Nanobody design against a Paracoccaceae TusA family sulfurtransferase

The nanobody covered the N-terminal segment of the target, a TusA family sulfurtransferase from Paracoccaceae, along with parts of the neighbouring strands and one helix residue. All structures were modelled, and every statement about binding came from a computed assessment of the interface rather than a measurement.

Target sequence: MLYDHHLDVKGALCPIPVIKAKKVLAKMSNGQRLLVETSDPVAQLDIPHMCQQFGFTLLEVEEVGGGHTFLVQK

Starting nanobody, numbered sequentially along the chain: QVKLEESGGGLVQAGRSLRLSCAASEHIDSLKDMGWFRQAPGKERESVAVIRLRRSTTSYADSVKGRFTISRDNAKKTLYLQMNSLKPEDTAVYYCAAIERRRTTFTSWGQGTQVTVSS

Computed backbone of the complex, before any changes:
């Protein structure tokens, strides 16, 4: 799926991936998509919870190597 | 900041092919992402194809899947878009864009190349 923004936070641990994703999403226009690459297992809980909490749409979750990539729409 | 220049646009009959090129001022390996975007008259600019350069992971708009192919030549510092089975709705100005390392958005853009597909 296509994206407008790309945040690579592989190697970062909780809470860094969510903090950085929130900062990017805050600057995005409505309807834009953010690709988030993570390696922290906790991101599987944190990113979906962030999306639910702030009303972002989680369009795709893909397992890649030992981590996950999230496609988030504002 | 990388400079990008598109070429290869033109007028072509529906069903034919074009290949767009995007020349970069620096090695593509120094970039995080590259992509092709297009803007038709009266419409907002839309993503067509993107590539994550580290793993060569490609993504396409549903409207071009199976017809368009994004590729690159690192030695030539060039990104390509092979456009097959062109349709009138593919008519647009096509832009090359890049995300530099340590950025999260496409901040480097070419000036665009016109593609016009006639019936």
């Amino acid at each position: 799926m296509l994206y407008d923004h790309h945040l690579d936070v592989k190697g970062a641990l909780c809470p860094i991936p969510v903090i950085k994703a929130k900062k990017v999403l805050a600057k995005m226009s409505n309807g834009q998509r953010l690709l988030v690459e993570t390696s922290d297992p906790v991101a599987q809980l944190d990113i979906p919870h962030m999306c639910q909490q702030f009303g972002f749409t989680l369009l795709e979750v893909e397992e890649v190597g030992g981590g996950h990539t999230f496609l988030v729409q504002k | 900041q990388v400079k990008l220049e598109e070429s290869g646009g033109g007028l072509v009959q529906a069903g034919r092919s074009l290949r767009l090129s995007c020349a970069a001022s620096e090695h593509i390996d120094s970039l995080k992402d590259m992509g092709w975007f297009r803007q038709a008259p009266g419409k907002e600019r839309e993503s067509v194809a993107v590539i994550r350069l580290r793993r060569s992971t490609t993504s396409y708009a549903d409207s071009v899947k199976g017809r368009f192919t994004i590729s690159r030549d690192n030695a030539k510092k060039t990104l390509y878009l092979q456009m097959n089975s062109l349709k009138p709705e593919d008519t647009a100005v096509y832009y090359c864009a890049a995300i530099e390392r340590r950025r999260t958005t496409f901040t480097s853009w070419g000036q665009g190349t016109q593609v016009t597909v006639s019936s």

The covered surface ran from the target's M1, L2, Y3 and D4, in a loop, into a strand carrying H5, H6 and L7, with L35, E37 and the helical V24 nearby. The binder met it with all three CDRs and framework residue S47. Every mutation below was in the binder, and each mutant was compared with the baseline, the best design up to that point.

1. With K32R+F106Y in place, predicted binding fell sharply. In CDR1, K32 had hydrogen-bonded to the backbone of target H6, whereas arginine only packed against that residue. In CDR3, F106 had rested on target D4, but tyrosine merely grazed Y3 and D4. The binder's T104 also lost its packing on H6.

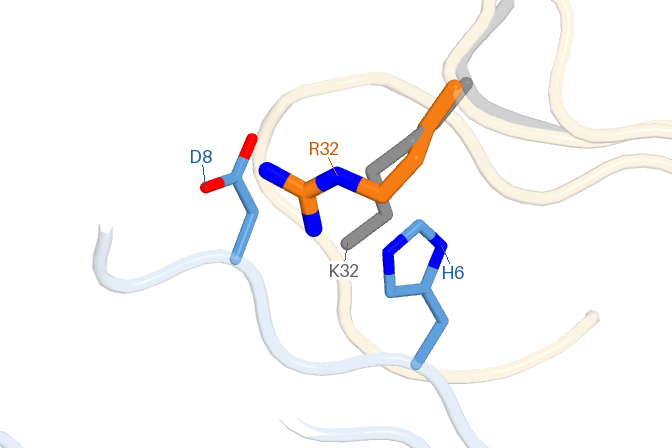
K32R near target H6 and D8, with the old side chain gray, the new one orange and target residues blue. Here and below, any dashes link polar atoms that lie close in one sampled model; the discussion ignores those that don't recur across predictions.

2. I99V+R103W+T105S, applied to this binder, yielded a much looser predicted binder. All three lay in CDR3. Serine kept the hydrogen bond from position 105 to target H5 but, lacking threonine's methyl group, lost the packing. V99 gave up a faint contact with target H6, and W103 touched H6 as lightly as arginine had.

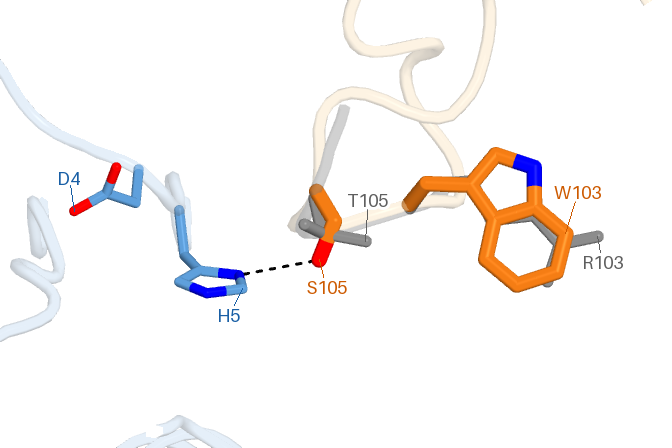
T105S and R103W, with target D4 and H5.

3. With T104Q+F106Y, the binder was predicted to rank below the baseline. Q104 preserved the main-chain hydrogen bond with target H6 and the packing on H6, L7 and V24, and binder T105 gained a bond to the target's D4 backbone. Y106 again sat only loosely against D4, making it the more visible suspect.

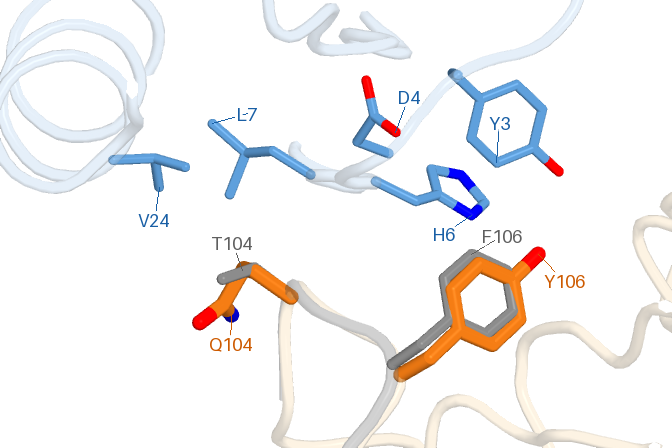
T104Q and F106Y, with target Y3, D4, H6, L7 and V24.

4. With D33E+R52E in place, predicted binding dropped steeply, and no reliable pose emerged. D33 in CDR1 had hydrogen-bonded to target Y3 and H6, while R52 in CDR2 had packed on Y3, H6 and L35 and formed a salt bridge with E37. Glutamate at 52 would have faced that like charge, and the longer side chain at 33 may have fitted poorly.

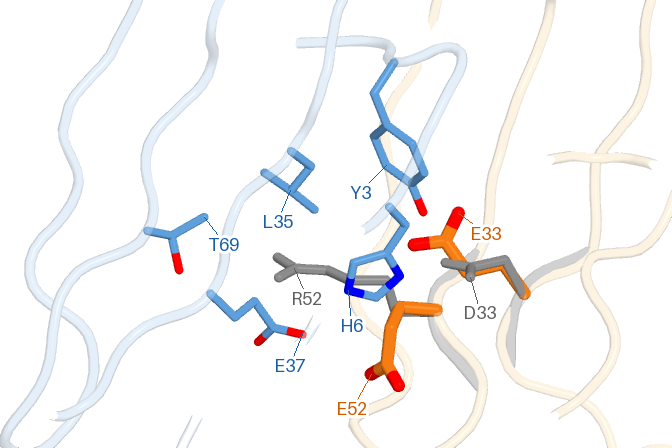
D33E and R52E laid onto the earlier pose, with target Y3, H6, L35, E37 and T69.

5. D33N+F106W gave a far weaker predicted binder, also without a dependable pose. Asparagine replaced one of the oxygens of the group bonding to target Y3 and H6 with a donor nitrogen, and tryptophan enlarged the ring beside target D4. Either could have disturbed the fit.

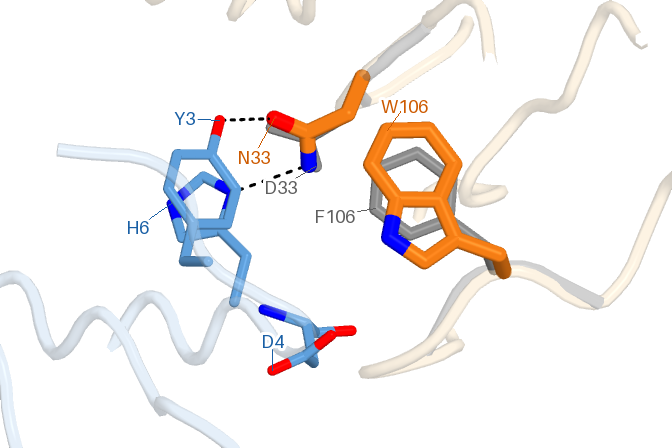
D33N and F106W, with target Y3, D4 and H6.

6. With K32L+T104Q, the binder's predicted rank was far below the baseline. Leucine packed on target H6 but had no polar group to bond to its backbone. Q104 kept its main-chain bond with H6 and added a backbone bond involving target H5, yet packed only on V24. As in mutant 1, a large decline accompanied loss of the hydrogen bond from position 32.

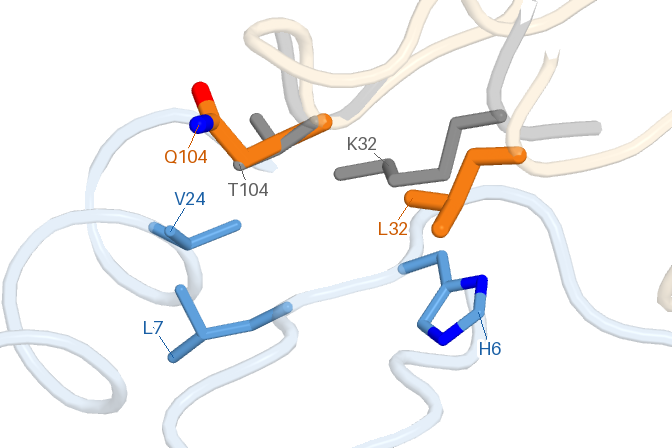
T104Q and K32L, with target H6, L7 and V24.

7. With I28L+R52I in place, predicted binding rose, and this mutant became the baseline. Position 28 in CDR1 made no lasting contact either way. I52 gave up arginine's salt bridge with target E37 and packed only on H6, while binder F106 gained packing on target Y3. The salt bridge was evidently dispensable, and a compact nonpolar side chain may have suited these rings better than a partly buried charge.

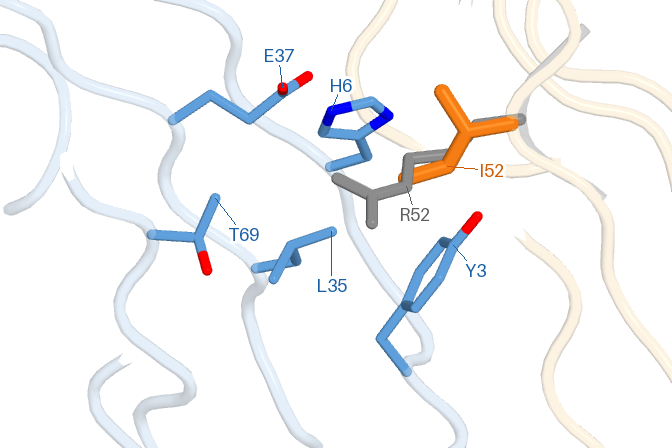
R52I, with target Y3, H6, L35, E37 and T69.

8. D33S+R54S+T57R yielded a tighter predicted binder and was carried forward. The small S33 kept both hydrogen bonds to target Y3 and H6. In CDR2, R57 formed salt bridges with target E60 and E62 where threonine had made no stable contact, and S54 brushed E37. Binder I51 gained a backbone hydrogen bond to Y3 and I52 packed on Y3 and L35, although T104 and F106 lost some packing. Better charge pairing and a closer CDR2 were both plausible contributors.

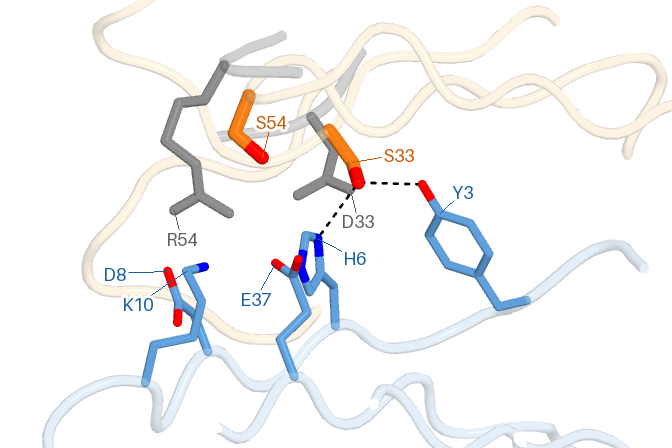
D33S and R54S, with target Y3, H6, D8, K10 and E37.

9. With S33T+I51L+R55Y, the binder was predicted to rank well below the baseline. T33 reproduced serine's contacts, but L51 lost the backbone bond to target Y3. In CDR2, R55 had formed salt bridges with target E37 and E62 while lying on V64. Tyrosine kept the V64 packing and hydrogen-bonded to E37, but offered no charge to this acidic patch. Binder R57 also exchanged its bridge to target E60 for a hydrogen bond to T69.

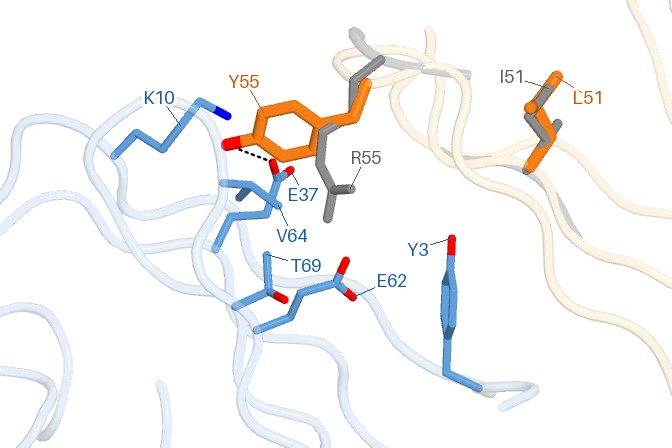
R55Y and I51L, with target Y3, K10, E37, E62, V64 and T69.

10. With S33M+S59Q in place, predicted binding fell heavily, and the binder could not be placed with confidence. Methionine removed the hydroxyl that bonded to target Y3 and H6. S59 in CDR2 had bonded to the backbone of target M1 and packed on M1 and L2. Both replacements were longer and may have crowded their sites.

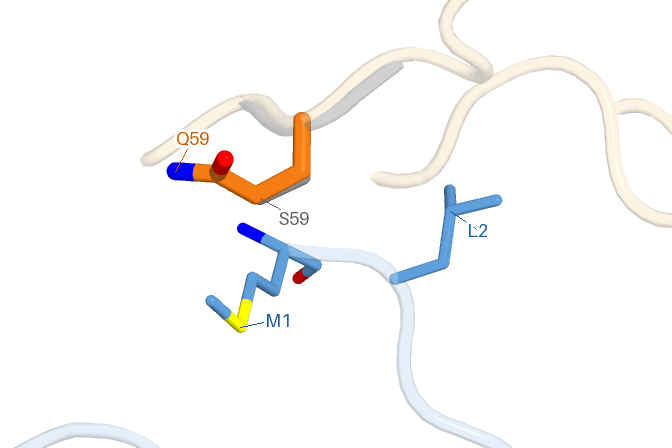
S59Q laid onto the earlier pose, with target M1 and L2.

11. I52T+R55L+R57L produced a looser predicted binder. Both leucines packed on target V64, but the arginines' salt bridges to E37, E60 and E62 were gone. T52 contacted target Y3 and H6 instead of Y3 and L35, and binder I51 lost its backbone bond. New hydrogen bonds from binder S54 to target K10 and E37 apparently did not make up for these losses.

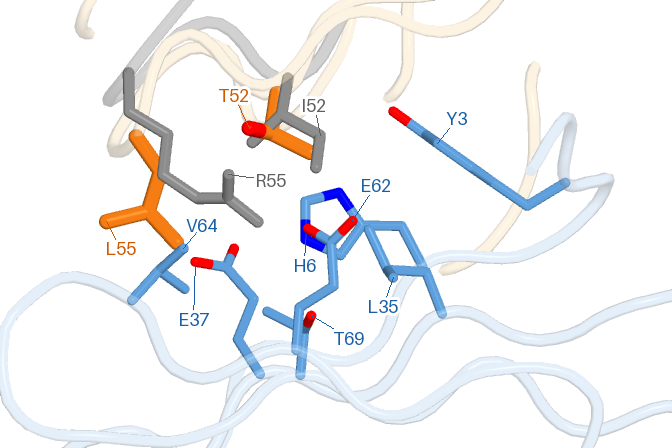
R55L and I52T, with target Y3, H6, L35, E37, E62, V64 and T69.

12. With K32R+I52V+F106Y, the predicted rank was far below the baseline. R32 again lacked the bond to the target's H6 backbone, and Y106 again only skimmed Y3 and D4. The shorter V52 packed on target Y3 and H6 but missed L35. Since the other two mutations had already fared badly together, little could be concluded about valine.

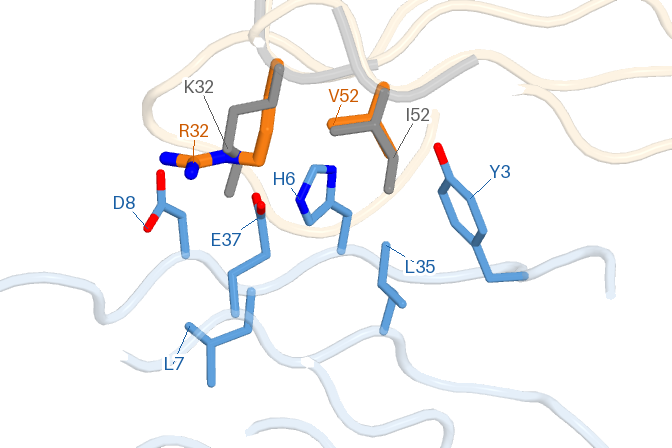
I52V and K32R, with target Y3, H6, L7, D8, L35 and E37.

13. With K32Q+R102G in place, predicted binding improved, giving a new baseline. Glutamine's amide kept the hydrogen bond to the target's H6 backbone, and the side chain added packing on D8. Position 102 made no lasting contact, but nearby in CDR3, T104 regained packing on target H6 and L7, and F106 on Y3. Glycine may have let that loop settle, though the two mutations were not tested separately.

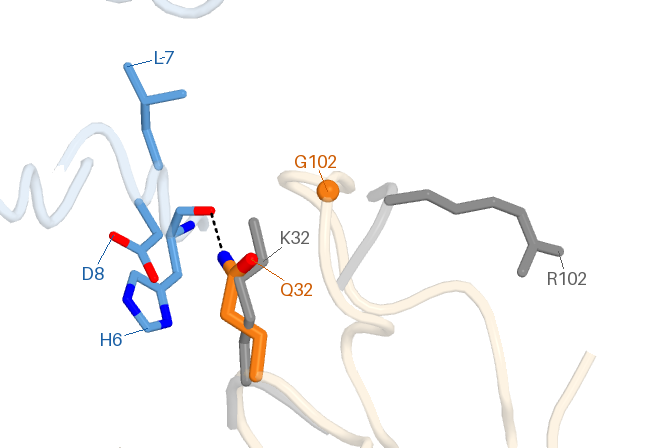
K32Q and R102G, with target H6, L7 and D8.

14. S33G+I52F+S54T yielded a much weaker predicted binder with no trustworthy pose. Glycine removed the side chain that bonded to target Y3 and H6, and phenylalanine may have been too bulky where I52 had fitted among Y3, H6 and L35. S54 had only brushed target K10 and E37.

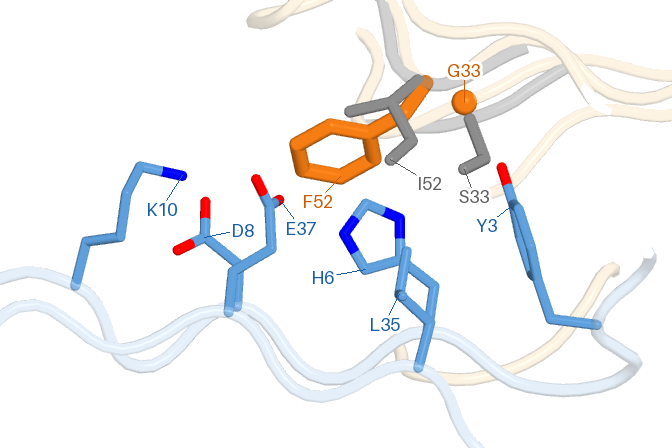
I52F and S33G laid onto the earlier pose, with target Y3, H6, D8, K10, L35 and E37.

15. With R57Y+R103N, the binder was predicted to rank lower than the baseline. Y57 lost arginine's salt bridge with target E62 and made only glancing contacts with M1, E60 and E62. Binder R55 lost its own bridge to E62 too. Position 103 remained marginal, so weaker charge pairing seemed the likelier cause.

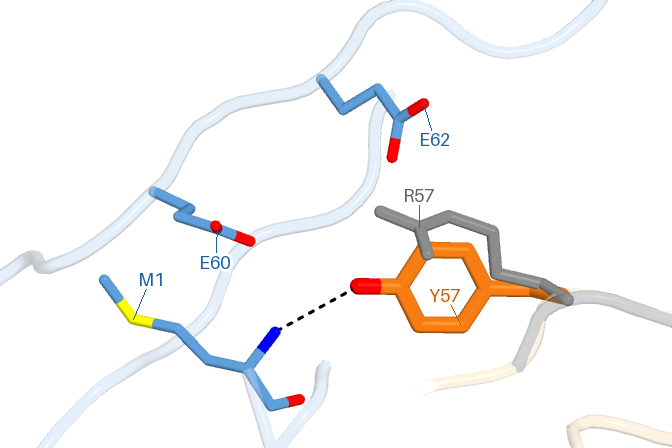
R57Y, with target M1, E60 and E62.

16. With Q32E+S33D in place, predicted binding declined steeply. E32 lost the bond to the target's H6 backbone and put a negative charge close to D8, probably a repulsive pairing. D33 bonded to target Y3 and H6 as it had originally, but binder I51 lost its backbone bond and I52 its packing on Y3 and L35. Those CDR2 contacts had first appeared alongside S33, suggesting that serine left room for them.

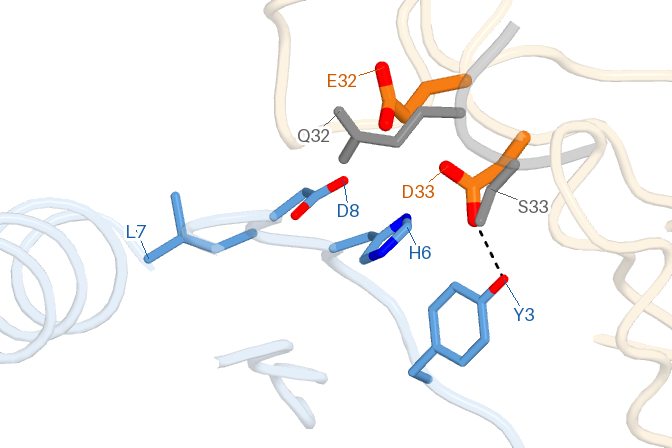
S33D and Q32E, with target Y3, H6, L7 and D8.

17. R55N+I99N+T105M gave a far looser predicted binder whose pose was uncertain. N55 removed the charge paired with target E37 and E62, N99 put a polar group where isoleucine had come to pack on target H6, and M105 lacked the hydroxyl that bonded to H5. Their individual costs could not be separated.

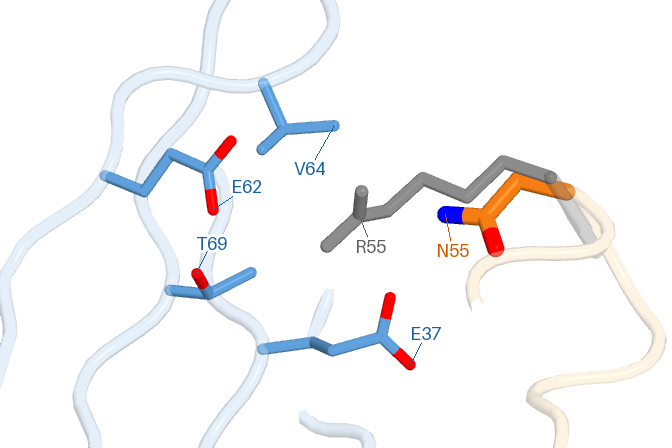
R55N, with target E37, E62, V64 and T69.

18. With Q32N+S59T, the binder's predicted rank fell far below the baseline. Asparagine, one methylene shorter than glutamine, made neither the bond to the target's H6 backbone nor the contact with D8. T59 kept all of serine's contacts with target M1 and L2, which pointed toward position 32. Binder I52 and F106 also lost some packing.

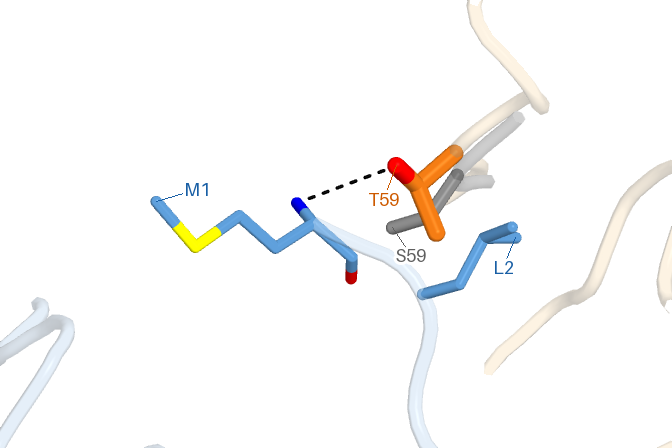
S59T, with target M1 and L2.

19. With I51M+I99V+T105I in place, predicted binding dropped greatly. M51 retained the backbone bond to target Y3, but V99 scarcely reached H6, and I105 packed on H5 without threonine's hydrogen bond. Binder I52 also lost its packing on H6, and R55 its salt bridge with target E37.

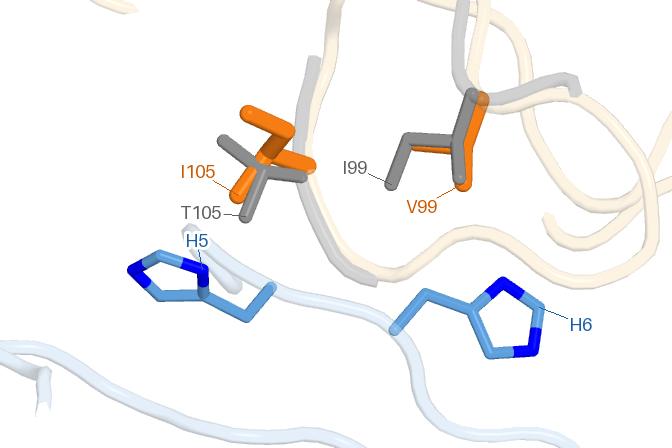
T105I and I99V, with target H5 and H6.

The best design overall was mutant 13, carrying I28L+K32Q+D33S+R52I+R54S+T57R+R102G. It had a confidently modelled interface and was predicted to bind far better than the starting nanobody.

Final sequence: QVKLEESGGGLVQAGRSLRLSCAASEHLDSLQSMGWFRQAPGKERESVAVIILSRSRTSYADSVKGRFTISRDNAKKTLYLQMNSLKPEDTAVYYCAAIERGRTTFTSWGQGTQVTVSS

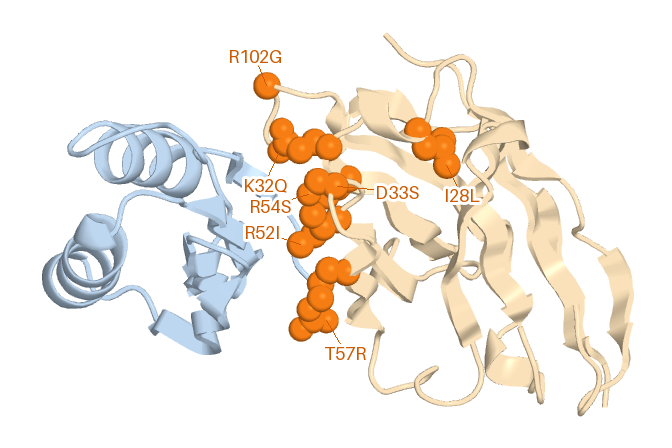
The final complex, with the target pale blue, the binder pale orange and side chains that differ from the start as orange spheres.

The predictions favored a binder built around target Y3 and H6, though these preferences were inferred from combined mutations. Binder position 32 was best served by a side chain that hydrogen-bonded to the H6 backbone, as glutamine and lysine did. Every mutant with arginine, leucine, asparagine or glutamate there lacked that bond and fared much worse. The best design used a small serine at 33 to bond to both target rings and isoleucine at 52 to pack against them and L35, supported by the I51 backbone bond and by I99 against H6.

Around that core, the predictions favored arginines at binder positions 55 and 57, facing the target's E37 and E62, and serine at 59 against its N-terminus, with S47 and V50 covering target L2. In CDR3 they favored T104 pairing with the target's H6 backbone, T105 offering both hydroxyl and methyl to H5, and phenylalanine at 106 against Y3 and D4. They disfavored negative charge near target D8 or E37, neutral replacements for the two arginines, long side chains or glycine at 33, and larger aromatics at 106.